Interviewer: The target is a PilZ domain-containing protein from Pseudomonadota. What surface does the binder cover?

Designer: The binder, an antibody Fv, mainly covers a loop near the target's C-terminus, the helices on either side and the end of the chain. All structures and binding effects here are computed, and none is measured.

Interviewer: Numbering runs sequentially along each chain. Binder residues are marked VH or VL, and unmarked residues are the target's.

Target: MDEINERRQRQRVIVDQDSATVFRLSCDGAPMHVRDVSLDGFAMQAATAPDARHEFAFRLEHSRLPGVITGRAQVVNYARGVTADSGVAGCRILSVDGDGGEMLAQWLSEHVTRVASLPLTADEARHIVAGPSLV

Starting design: VH: EVQLVQSGAEVKKPGSSVKVSCKASGGTFSIYDISWVRQAPGQGLEWMGVIRPIFGKTNYAQKFQGRVTITADESTSTAYMELSSLRSEDTAVYYCARTPVLRKQLDYWGQGTLVTVSS VL: NFMLTQPHSVSESPGKTVTISCTRSSGSIGDDLVQWYQQRPGSAPTTVIYENSKRPSGVPDRFSGSIDSSSNSASLTISGLKTEDEADYYCQSADTSLASYVFGGGTKLTVL

In silico complex, binder last:
């Protein structure tokens, strides 16, 4: 059922580690700082609240893996930060071009393997990425 | 509030076994690794092993391989560590500690369980 | 499989700065992230630094962590020492090949 699937939100993976930028995001051609990524969305730094339901083209690149993921996304919420420029816009992915969905799953699995407390097998990493949010 | 509450102190004879429990509250049990770490009197911290409840998977330090068994019961949010063939040098405080699967930190620790092995 | 070596003890006066080293015996200190734990007598350890240099909420910014690849070591630096900083300090990393955690031997910090 759709309600059950919606209650099992996709795992969000933090990608803005200190000295390493793993994912590079641009929205309508403008570079954005992405905080976390999942199979169905991402969160990005935004100084001001964007229009609700604003749709945009996105482009996602990985620091080590080849290829580009493109598609369309939509702003769904905004949370103000402690400082004026530290707000975060939550976005859902509306569509992903070509084989970008499988590429995103592979990129997230690789990232999860790197940040996991202890080593994961490839199947375990895929399970976490495709599963419900652990938090 | 995240909390790890361990079972009480135990006194054991050499050659016997001990089983220490660690009950987690405040959060979803299955998304954390549970490690066991011991500390002999006046000594440092020594990692014993870990369980990953999400996969039902364990790993043990080589020193304890064959003597330690770590289990978890997700329905009660409780991890267990059993150490067999006890010797006097196993006298220590035994801690459980958790790590989120996607982090590198033992972020919450139990209060410790003193196990004394004496004849 | 590697060891993490710390000095047995360090001491310094209130208000001063102390640095506690954590040297990795084989492989690179950069192969995994380093955590630092504080343990006061009779208490369980608590995290003061994780992932080389990050502080948990509630840990004062006078605690800092760093990595030095040339000496193959991590360091915990505590500035503006206070008497409540007197404790044992442990570094910890992971051996990814053995899927295990490794603790340093511990350092007793005395504030006099």
């Amino acid at each position: 059922m759709d309600e059950i699937n919606e209650r099992r939100q996709r795992q969000r993976v933090i990608v803005d580690q200190d000295s390493a930028t793993v994912f590079r995001l641009s929205c309508d051609g403008a570079p954005m700082h992405v905080r976390d990524v999942s199979l169905d969305g991402f969160a990005m730094q935004a100084a001001t609240a964007p229009d609700a339901r604003h749709e945009f083209a996105f482009r996602l690149e990985h620091s080590r893996l080849p290829g580009v993921i493109t598609g369309r996304a939509q702003v769904v919420n905004y949370a103000r930060g402690v400082t004026a420029d530290s707000g975060v816009a939550g976005c859902r992915i509306l569509s992903v071009d070509g084989d970008g969905g499988e590429m995103l799953a592979q990129w997230l699995s690789e990232h999860v393997t790197r940040v996991a407390s202890l080593p994961l097998t490839a199947d375990e990493a895929r399970h976490i990425v495709a599963g419900p949010s652990l938090v | 509030e995240v909390q790890l509450v361990q079972s009480g102190a135990e006194v054991k004879k050499p050659g016997s076994s001990v089983k220490v429990s660690c009950k987690a509250s405040g959060g979803t049990f299955s998304i954390y690794d549970i490690s066991w770490v011991r500390q002999a009197p006046g000594q440092g911290l020594e990692w014993m092993g870990v369980i990953r409840p999400i996969f039902g998977k364990t790993n043990y330090a080589q020193k304890f391989q064959g003597r330690v068994t770590i289990t978890a019961d997700e329905s009660t949010s409780t991890a267990y560590m059993e150490l067999s063939s006890l010797r006097s040098e196993d006298t220590a405080v035994y801690y459980c500690a958790r790590t989120p699967v996607l982090r590198k930190q033992l972020d919450y620790w139990g209060q410790g369980t003193l196990v004394t092995v004496s004849s | 499989n590697f060891m993490l070596t710390q000095p047995h003890s360090v001491s310094e006066s209130p208000g001063k700065t102390v640095t506690i080293s954590c040297t990795r015996s084989s492989g690179s200190i950069g192969d995994d992230l380093v955590q630092w734990y504080q343990q006061r007598p009779g208490s369980a350890p608590t995290t003061v630094i994780y992932e080389n240099s990050k502080r948990p909420s509630g840990v004062p910014d006078r605690f800092s962590g760093s990595i030095d690849s040339s000496s193959n070591s991590a360091s915990l630096t505590i500035s503006g020492l206070k008497t409540e900083d007197e404790a044992d300090y442990y570094c910890q990393s992971a051996d990814t090949s053995l899927a295990s955690y490794v603790f340093g031997g511990g350092t007793k910090l005395t504030v006099l």

Each variant is compared with the parent, the best design so far. What does VH I31N do, where the CDR-H1 isoleucine rests against L134 and V135?

Designer: Predicted binding is stronger, and this becomes the parent. Asparagine stays against L134 and hydrogen-bonds to its backbone, so a small amide probably suits the exposed main chain of this tail.

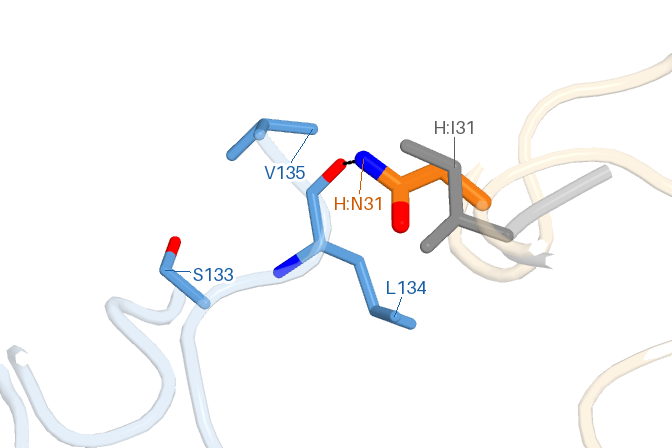
VH I31N beside S133, L134 and V135, with the old side chain gray, the new one orange and target residues blue. Only one of the repeated predictions is pictured each time, with dashes for its possible hydrogen bonds; the text follows the consensus of the predictions, so the two can differ.

Interviewer: Take VH I54F + VH F55G + VH L102N. In CDR-H2, the isoleucine touches L134 and the phenylalanine E124, H127 and I128. The CDR-H3 leucine meets Q11, V112, V115 and I128.

Designer: It comes out far behind in the prediction, with no reliable placement on the target. Lost hydrophobic packing is a plausible cause, but no single substitution can be blamed.

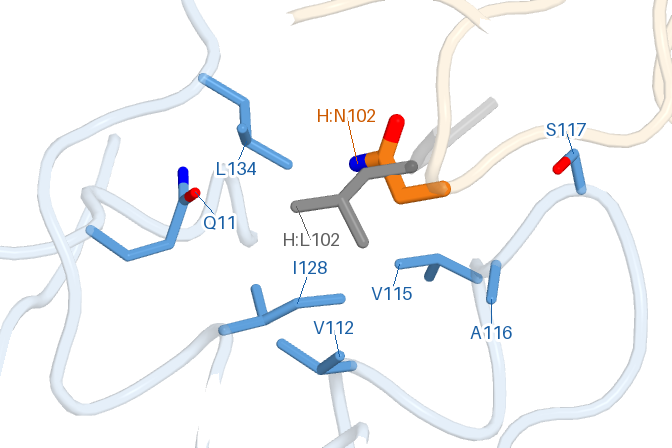
VH L102N, laid onto the parent's pose, near Q11, V112, V115 and I128.

Interviewer: And VH R103K in CDR-H3, where the arginine's backbone hydrogen-bonds to that of S117?

Designer: It is predicted to be tolerated, with no clear gain, so the parent stays. Lysine only grazes V115 and S117, while VH Y32 gains contact with V135. One long, positive side chain seems able to replace the other.

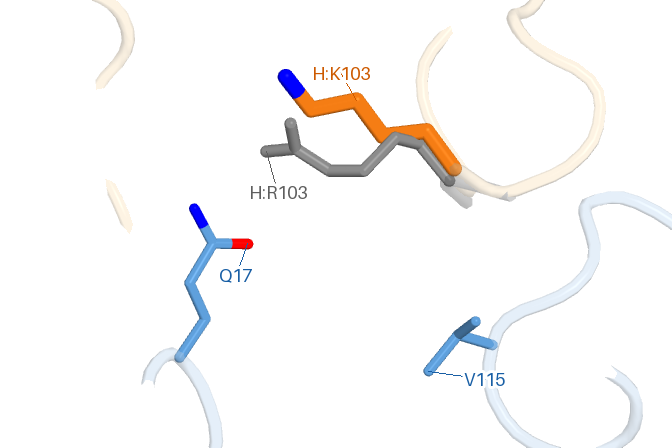
VH R103K with Q17 and V115.

Interviewer: What about VH D33N + VH L102T + VL S100R? The CDR-H1 aspartate hydrogen-bonds to S117, the leucine sits among Q11, V112, V115 and I128, and the CDR-L3 serine brushes L118.

Designer: That variant is much less likely to bind, by the model. Its pose is too uncertain for contacts to explain why. Both triple variants so far make VH 102 more polar, which may matter, but neither isolates it.

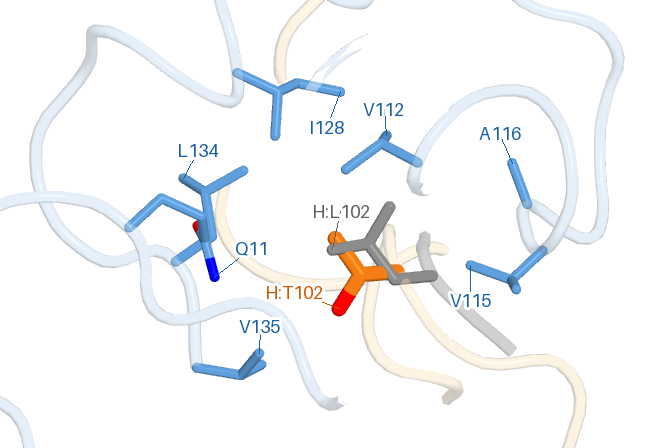
VH L102T with Q11, V112, V115 and I128.

Interviewer: How does VH R103Y fare, at the position that pairs with the S117 backbone?

Designer: The predicted effect is negative. Tyrosine reaches I14 and VL E51 bonds to Q17, but VH L102 loses V115 and VH K104 loses its bond to the A116 backbone. Accommodating the ring may shift CDR-H3.

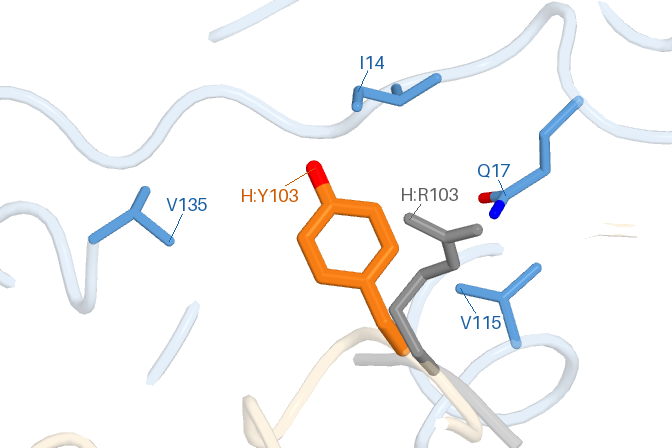
VH R103Y with I14, Q17, V115 and V135.

Interviewer: In CDR-H2, VH R52 lies against L118 and hydrogen-bonds to the backbone of L118 and P119. What happens with VH R52K?

Designer: Predicted binding is weaker. Lysine bonds to S117 and touches L118 and L120, but the backbone bonds go. Charge alone seems insufficient, perhaps because arginine's broad guanidinium can bridge neighbouring carbonyls.

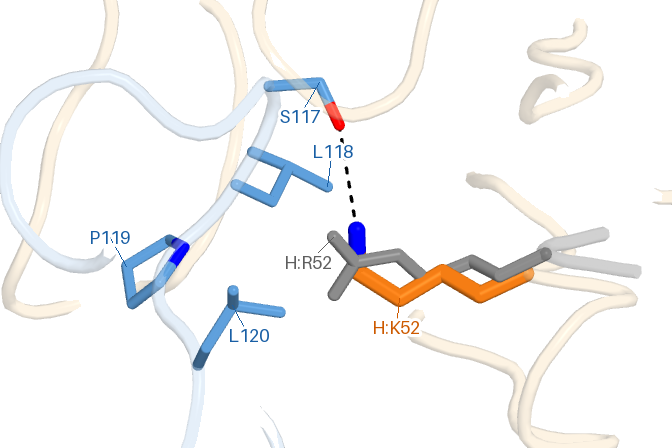
VH R52K beside S117, L118, P119 and L120.

Interviewer: What of VL A94I, at a CDR-L3 alanine with no consistent target contact?

Designer: It comes out ahead in the prediction and is carried forward. Isoleucine reaches L118, and VH L102 gains contact with L134. The larger hydrophobic side chain probably fills space that alanine leaves empty.

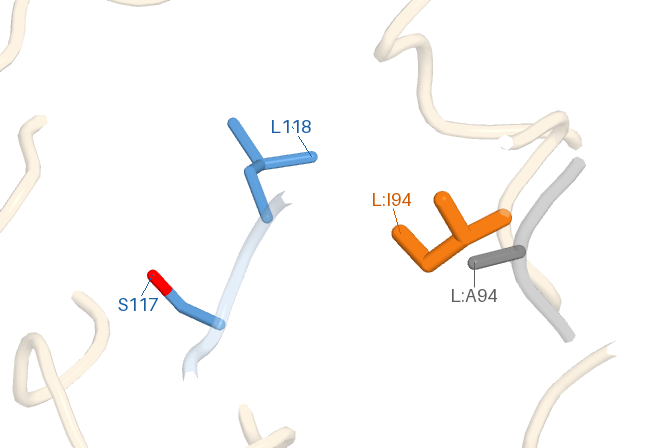
VL A94I beside S117 and L118.

Interviewer: In this parent, VH R52 touches L118 and bonds to the P119 backbone. What does VH R52I do?

Designer: It is predicted to be very damaging. Isoleucine still touches L118, but its side chain cannot hydrogen-bond. VH K57 picks up the P119 backbone, while VH T99 and VH V101 lose contacts with S117. Arginine apparently helps seat the whole target loop.

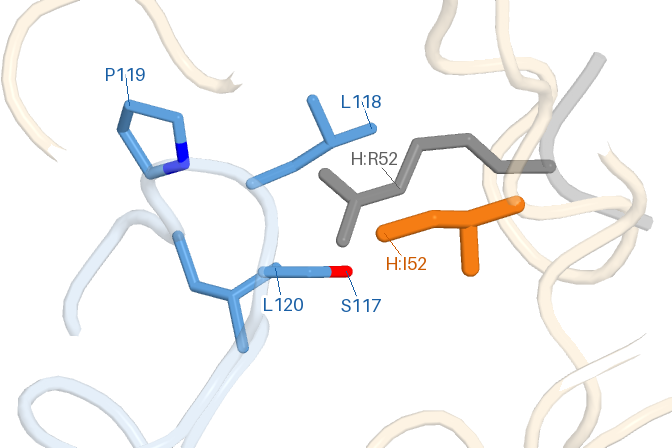
VH R52I beside S117, L118, P119 and L120.

Interviewer: And VH D33E, lengthening the acid that hydrogen-bonds to S117?

Designer: The variant is less likely to bind, by the model. Glutamate keeps that bond, but VH R52 loses its packing against L118 and VH F55 loses L120. The extra methylene may nudge the target loop away.

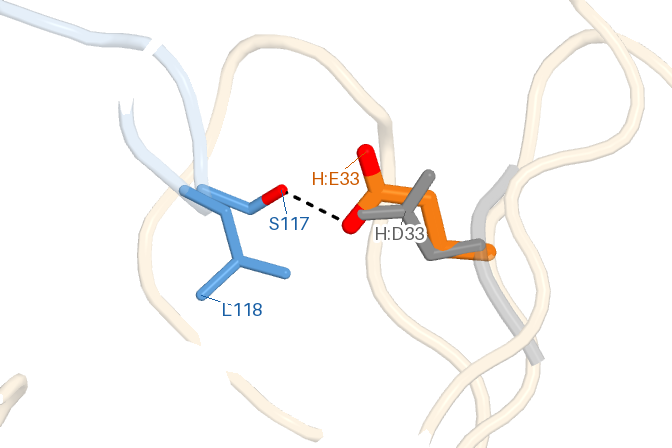
VH D33E with S117 and L118.

Interviewer: VH F55 lies across L120 and the helix residues E124, H127 and I128. What about VH F55R?

Designer: Predicted binding is far weaker, and no dependable pose emerges. Despite the nearby acid E124, this patch probably favors a nonpolar ring over a charged group that is costly to bury.

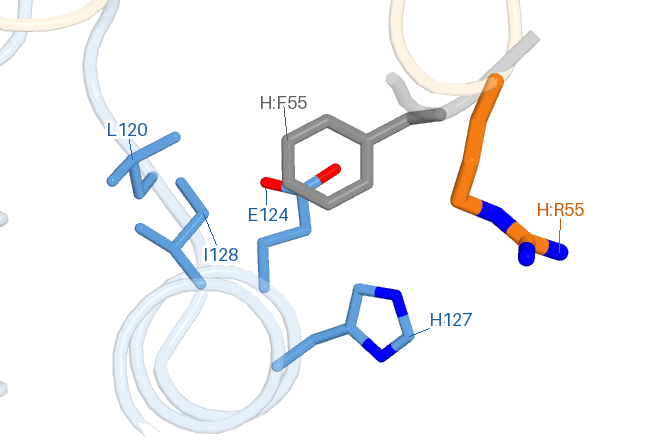
VH F55R with L120, E124, H127 and I128.

Interviewer: And VH F55M, on that same patch?

Designer: It falls behind the parent in the prediction. Methionine keeps L120 and E124 but loses H127 and I128. A flexible hydrophobic chain seems to cover the helix less well than a flat ring.

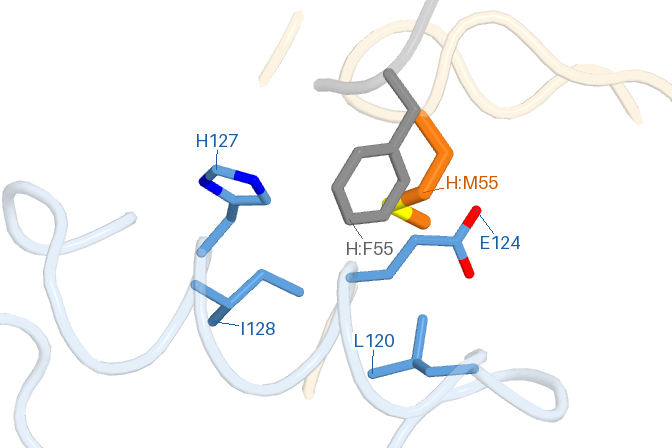
VH F55M with L120, E124, H127 and I128.

Interviewer: Consider VH R103K + VH Q105E + VL Y101K. The arginine now contacts Q17 and pairs with the V115 backbone, the CDR-H3 glutamine has no regular target partner, and the CDR-L3 tyrosine leans on L118.

Designer: The predicted effect is positive, and all three enter the parent. VH K103 pairs with the backbones of V115 and S117, while VH E105 has no lasting contact. VL K101 keeps L118 and adds a hydrogen bond to S117, and VH K104 gains one to the R114 backbone. VH N31 and VH Y32 also gain V135. Fuller hydrogen bonding along the loop may explain the gain, but credit belongs to the set.

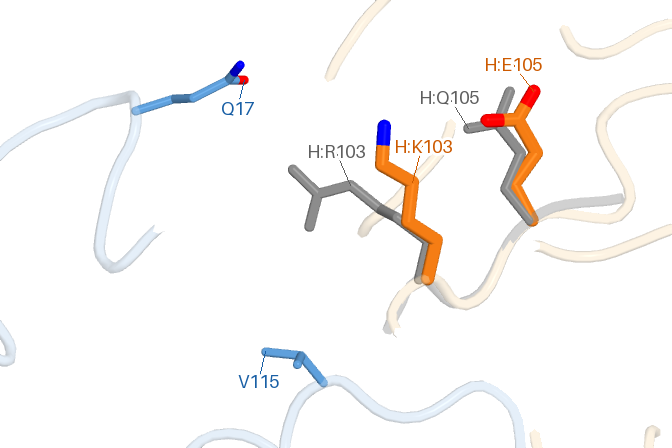
VH R103K + VH Q105E with Q17 and V115.

Interviewer: What if VH K103R restores arginine where lysine now pairs with V115 and S117?

Designer: Predicted binding is essentially unchanged, and the parent keeps lysine. Arginine retains the backbone bond to S117 but not to V115, and VH F55 loses H127. This suggests that the preceding gain owes more to one or both of the other substitutions.

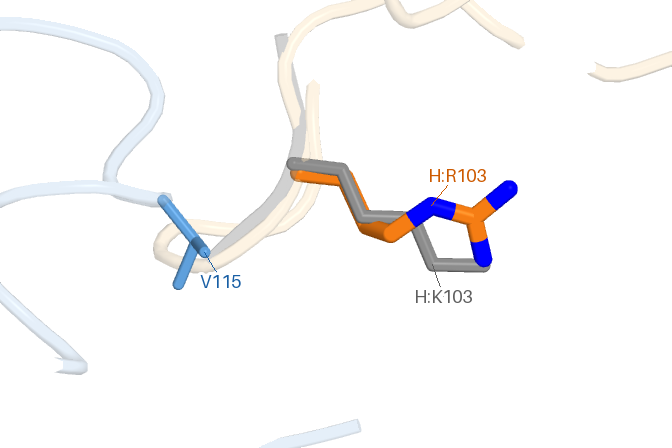
VH K103R beside V115.

Interviewer: And VL K101Q, replacing the lysine that bonds to S117 and touches L118?

Designer: It is predicted to be damaging. Glutamine makes no persistent contact, and VL T96 loses P119. Lysine's length probably lets it lie along L118 while its amine reaches S117.

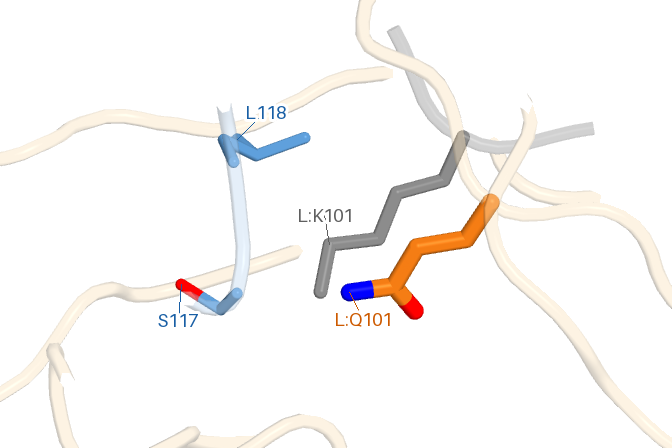
VL K101Q with S117 and L118.

Interviewer: How about VH K103Y, given the lysine's backbone bonds to V115 and S117?

Designer: The predicted effect is strongly negative. Only the S117 pairing remains, VH N31 and VH Y32 lose V135, and VH F55 loses L120. As with the earlier tyrosine, the ring seems to disturb packing well beyond its own position.

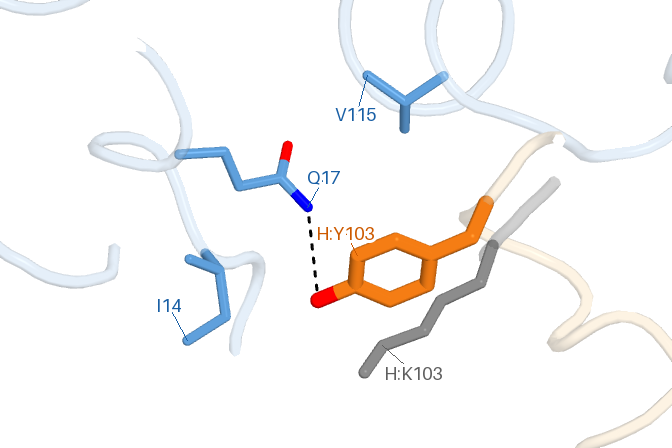
VH K103Y with I14, Q17 and V115.

Interviewer: Take VH F55H + VH K57R + VH K103E. These change the ring on the helix, a CDR-H2 lysine salt-bridged to E124, and the lysine paired with V115 and S117.

Designer: By the model, this variant is far less likely to bind. Histidine finds no stable contact, arginine keeps the salt bridge, and glutamate pairs only with S117. VH R52 gains a bridge to E124, but VH L102 loses V115. Losing the phenylalanine plausibly contributes, given the single substitutions there, though the effects cannot be separated.

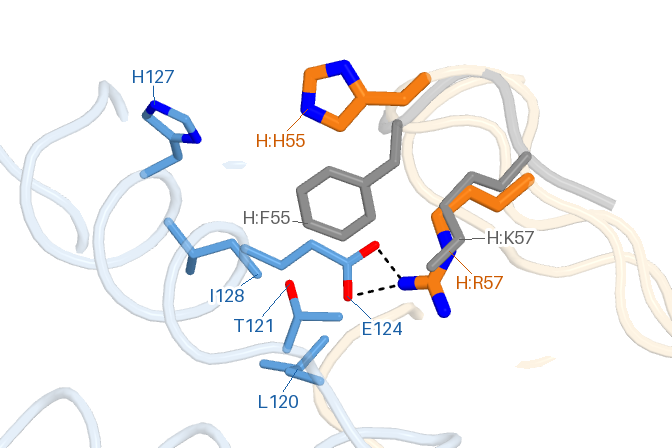
VH F55H + VH K57R with L120, E124, H127 and I128.

Interviewer: What about VH R52I + VH I54M + VH P100L? The arginine bonds to the L118 and P119 backbone, the isoleucine touches L134, and the CDR-H3 proline skims S117.

Designer: It comes out behind in the prediction. VH M54 spreads over H127, I128 and L134, and VH L100 still only skims S117, while VH I52 has no regular contact. The added packing probably fails to make up for the arginine's lost bonds.

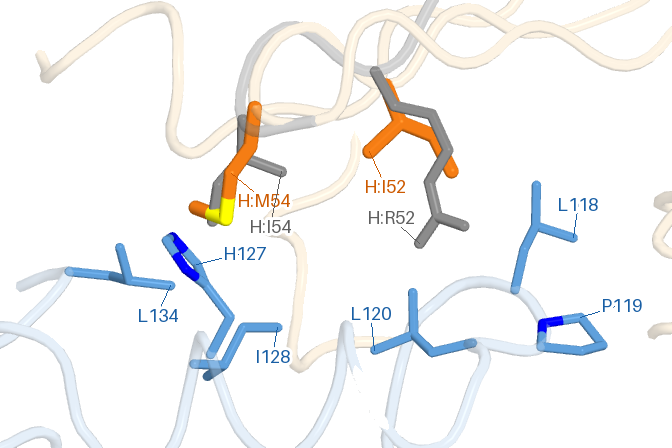
VH R52I + VH I54M with L118, P119, H127, I128 and L134.

Interviewer: Which design is best overall?

Designer: The one carrying VH I31N + VH R103K + VH Q105E + VL A94I + VL Y101K. Its predicted binding is far stronger than the starting design's, with moderate confidence in the modelled interface.

Final design: VH: EVQLVQSGAEVKKPGSSVKVSCKASGGTFSNYDISWVRQAPGQGLEWMGVIRPIFGKTNYAQKFQGRVTITADESTSTAYMELSSLRSEDTAVYYCARTPVLKKELDYWGQGTLVTVSS VL: NFMLTQPHSVSESPGKTVTISCTRSSGSIGDDLVQWYQQRPGSAPTTVIYENSKRPSGVPDRFSGSIDSSSNSASLTISGLKTEDEADYYCQSIDTSLASKVFGGGTKLTVL

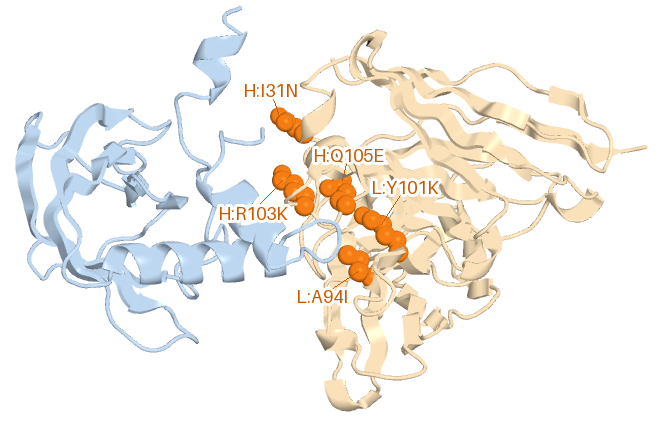
The whole final complex, with the target pale blue, the binder pale orange and side chains that differ from the start as orange spheres.

Interviewer: So what does this target want from a binder?

Designer: The predictions favor hydrogen bonds along R114 to P119, many of them to the backbone. That means a short acid at VH 33 and lysine at VL 101 for S117, arginine at VH 52 for the L118 and P119 backbone, and CDR-H3 running alongside, with lysine or arginine at VH 103 and VH K104 reaching R114 and A116.

Around those bonds, they favor phenylalanine at VH 55 on the helix and asparagine at VH 31 by the tail. Isoleucine is favored at VL 94, although its contact with L118 is not evident in the final model. The best design also retains VH L102 in the hydrophobic patch around V112, V115 and I128, and VH K57 opposite E124, though neither is varied alone.

The predictions argue against tyrosine at VH 103, a longer acid at VH 33, glutamine at VL 101, and replacing VH R52 or VH F55, even with side chains of similar charge or hydrophobicity.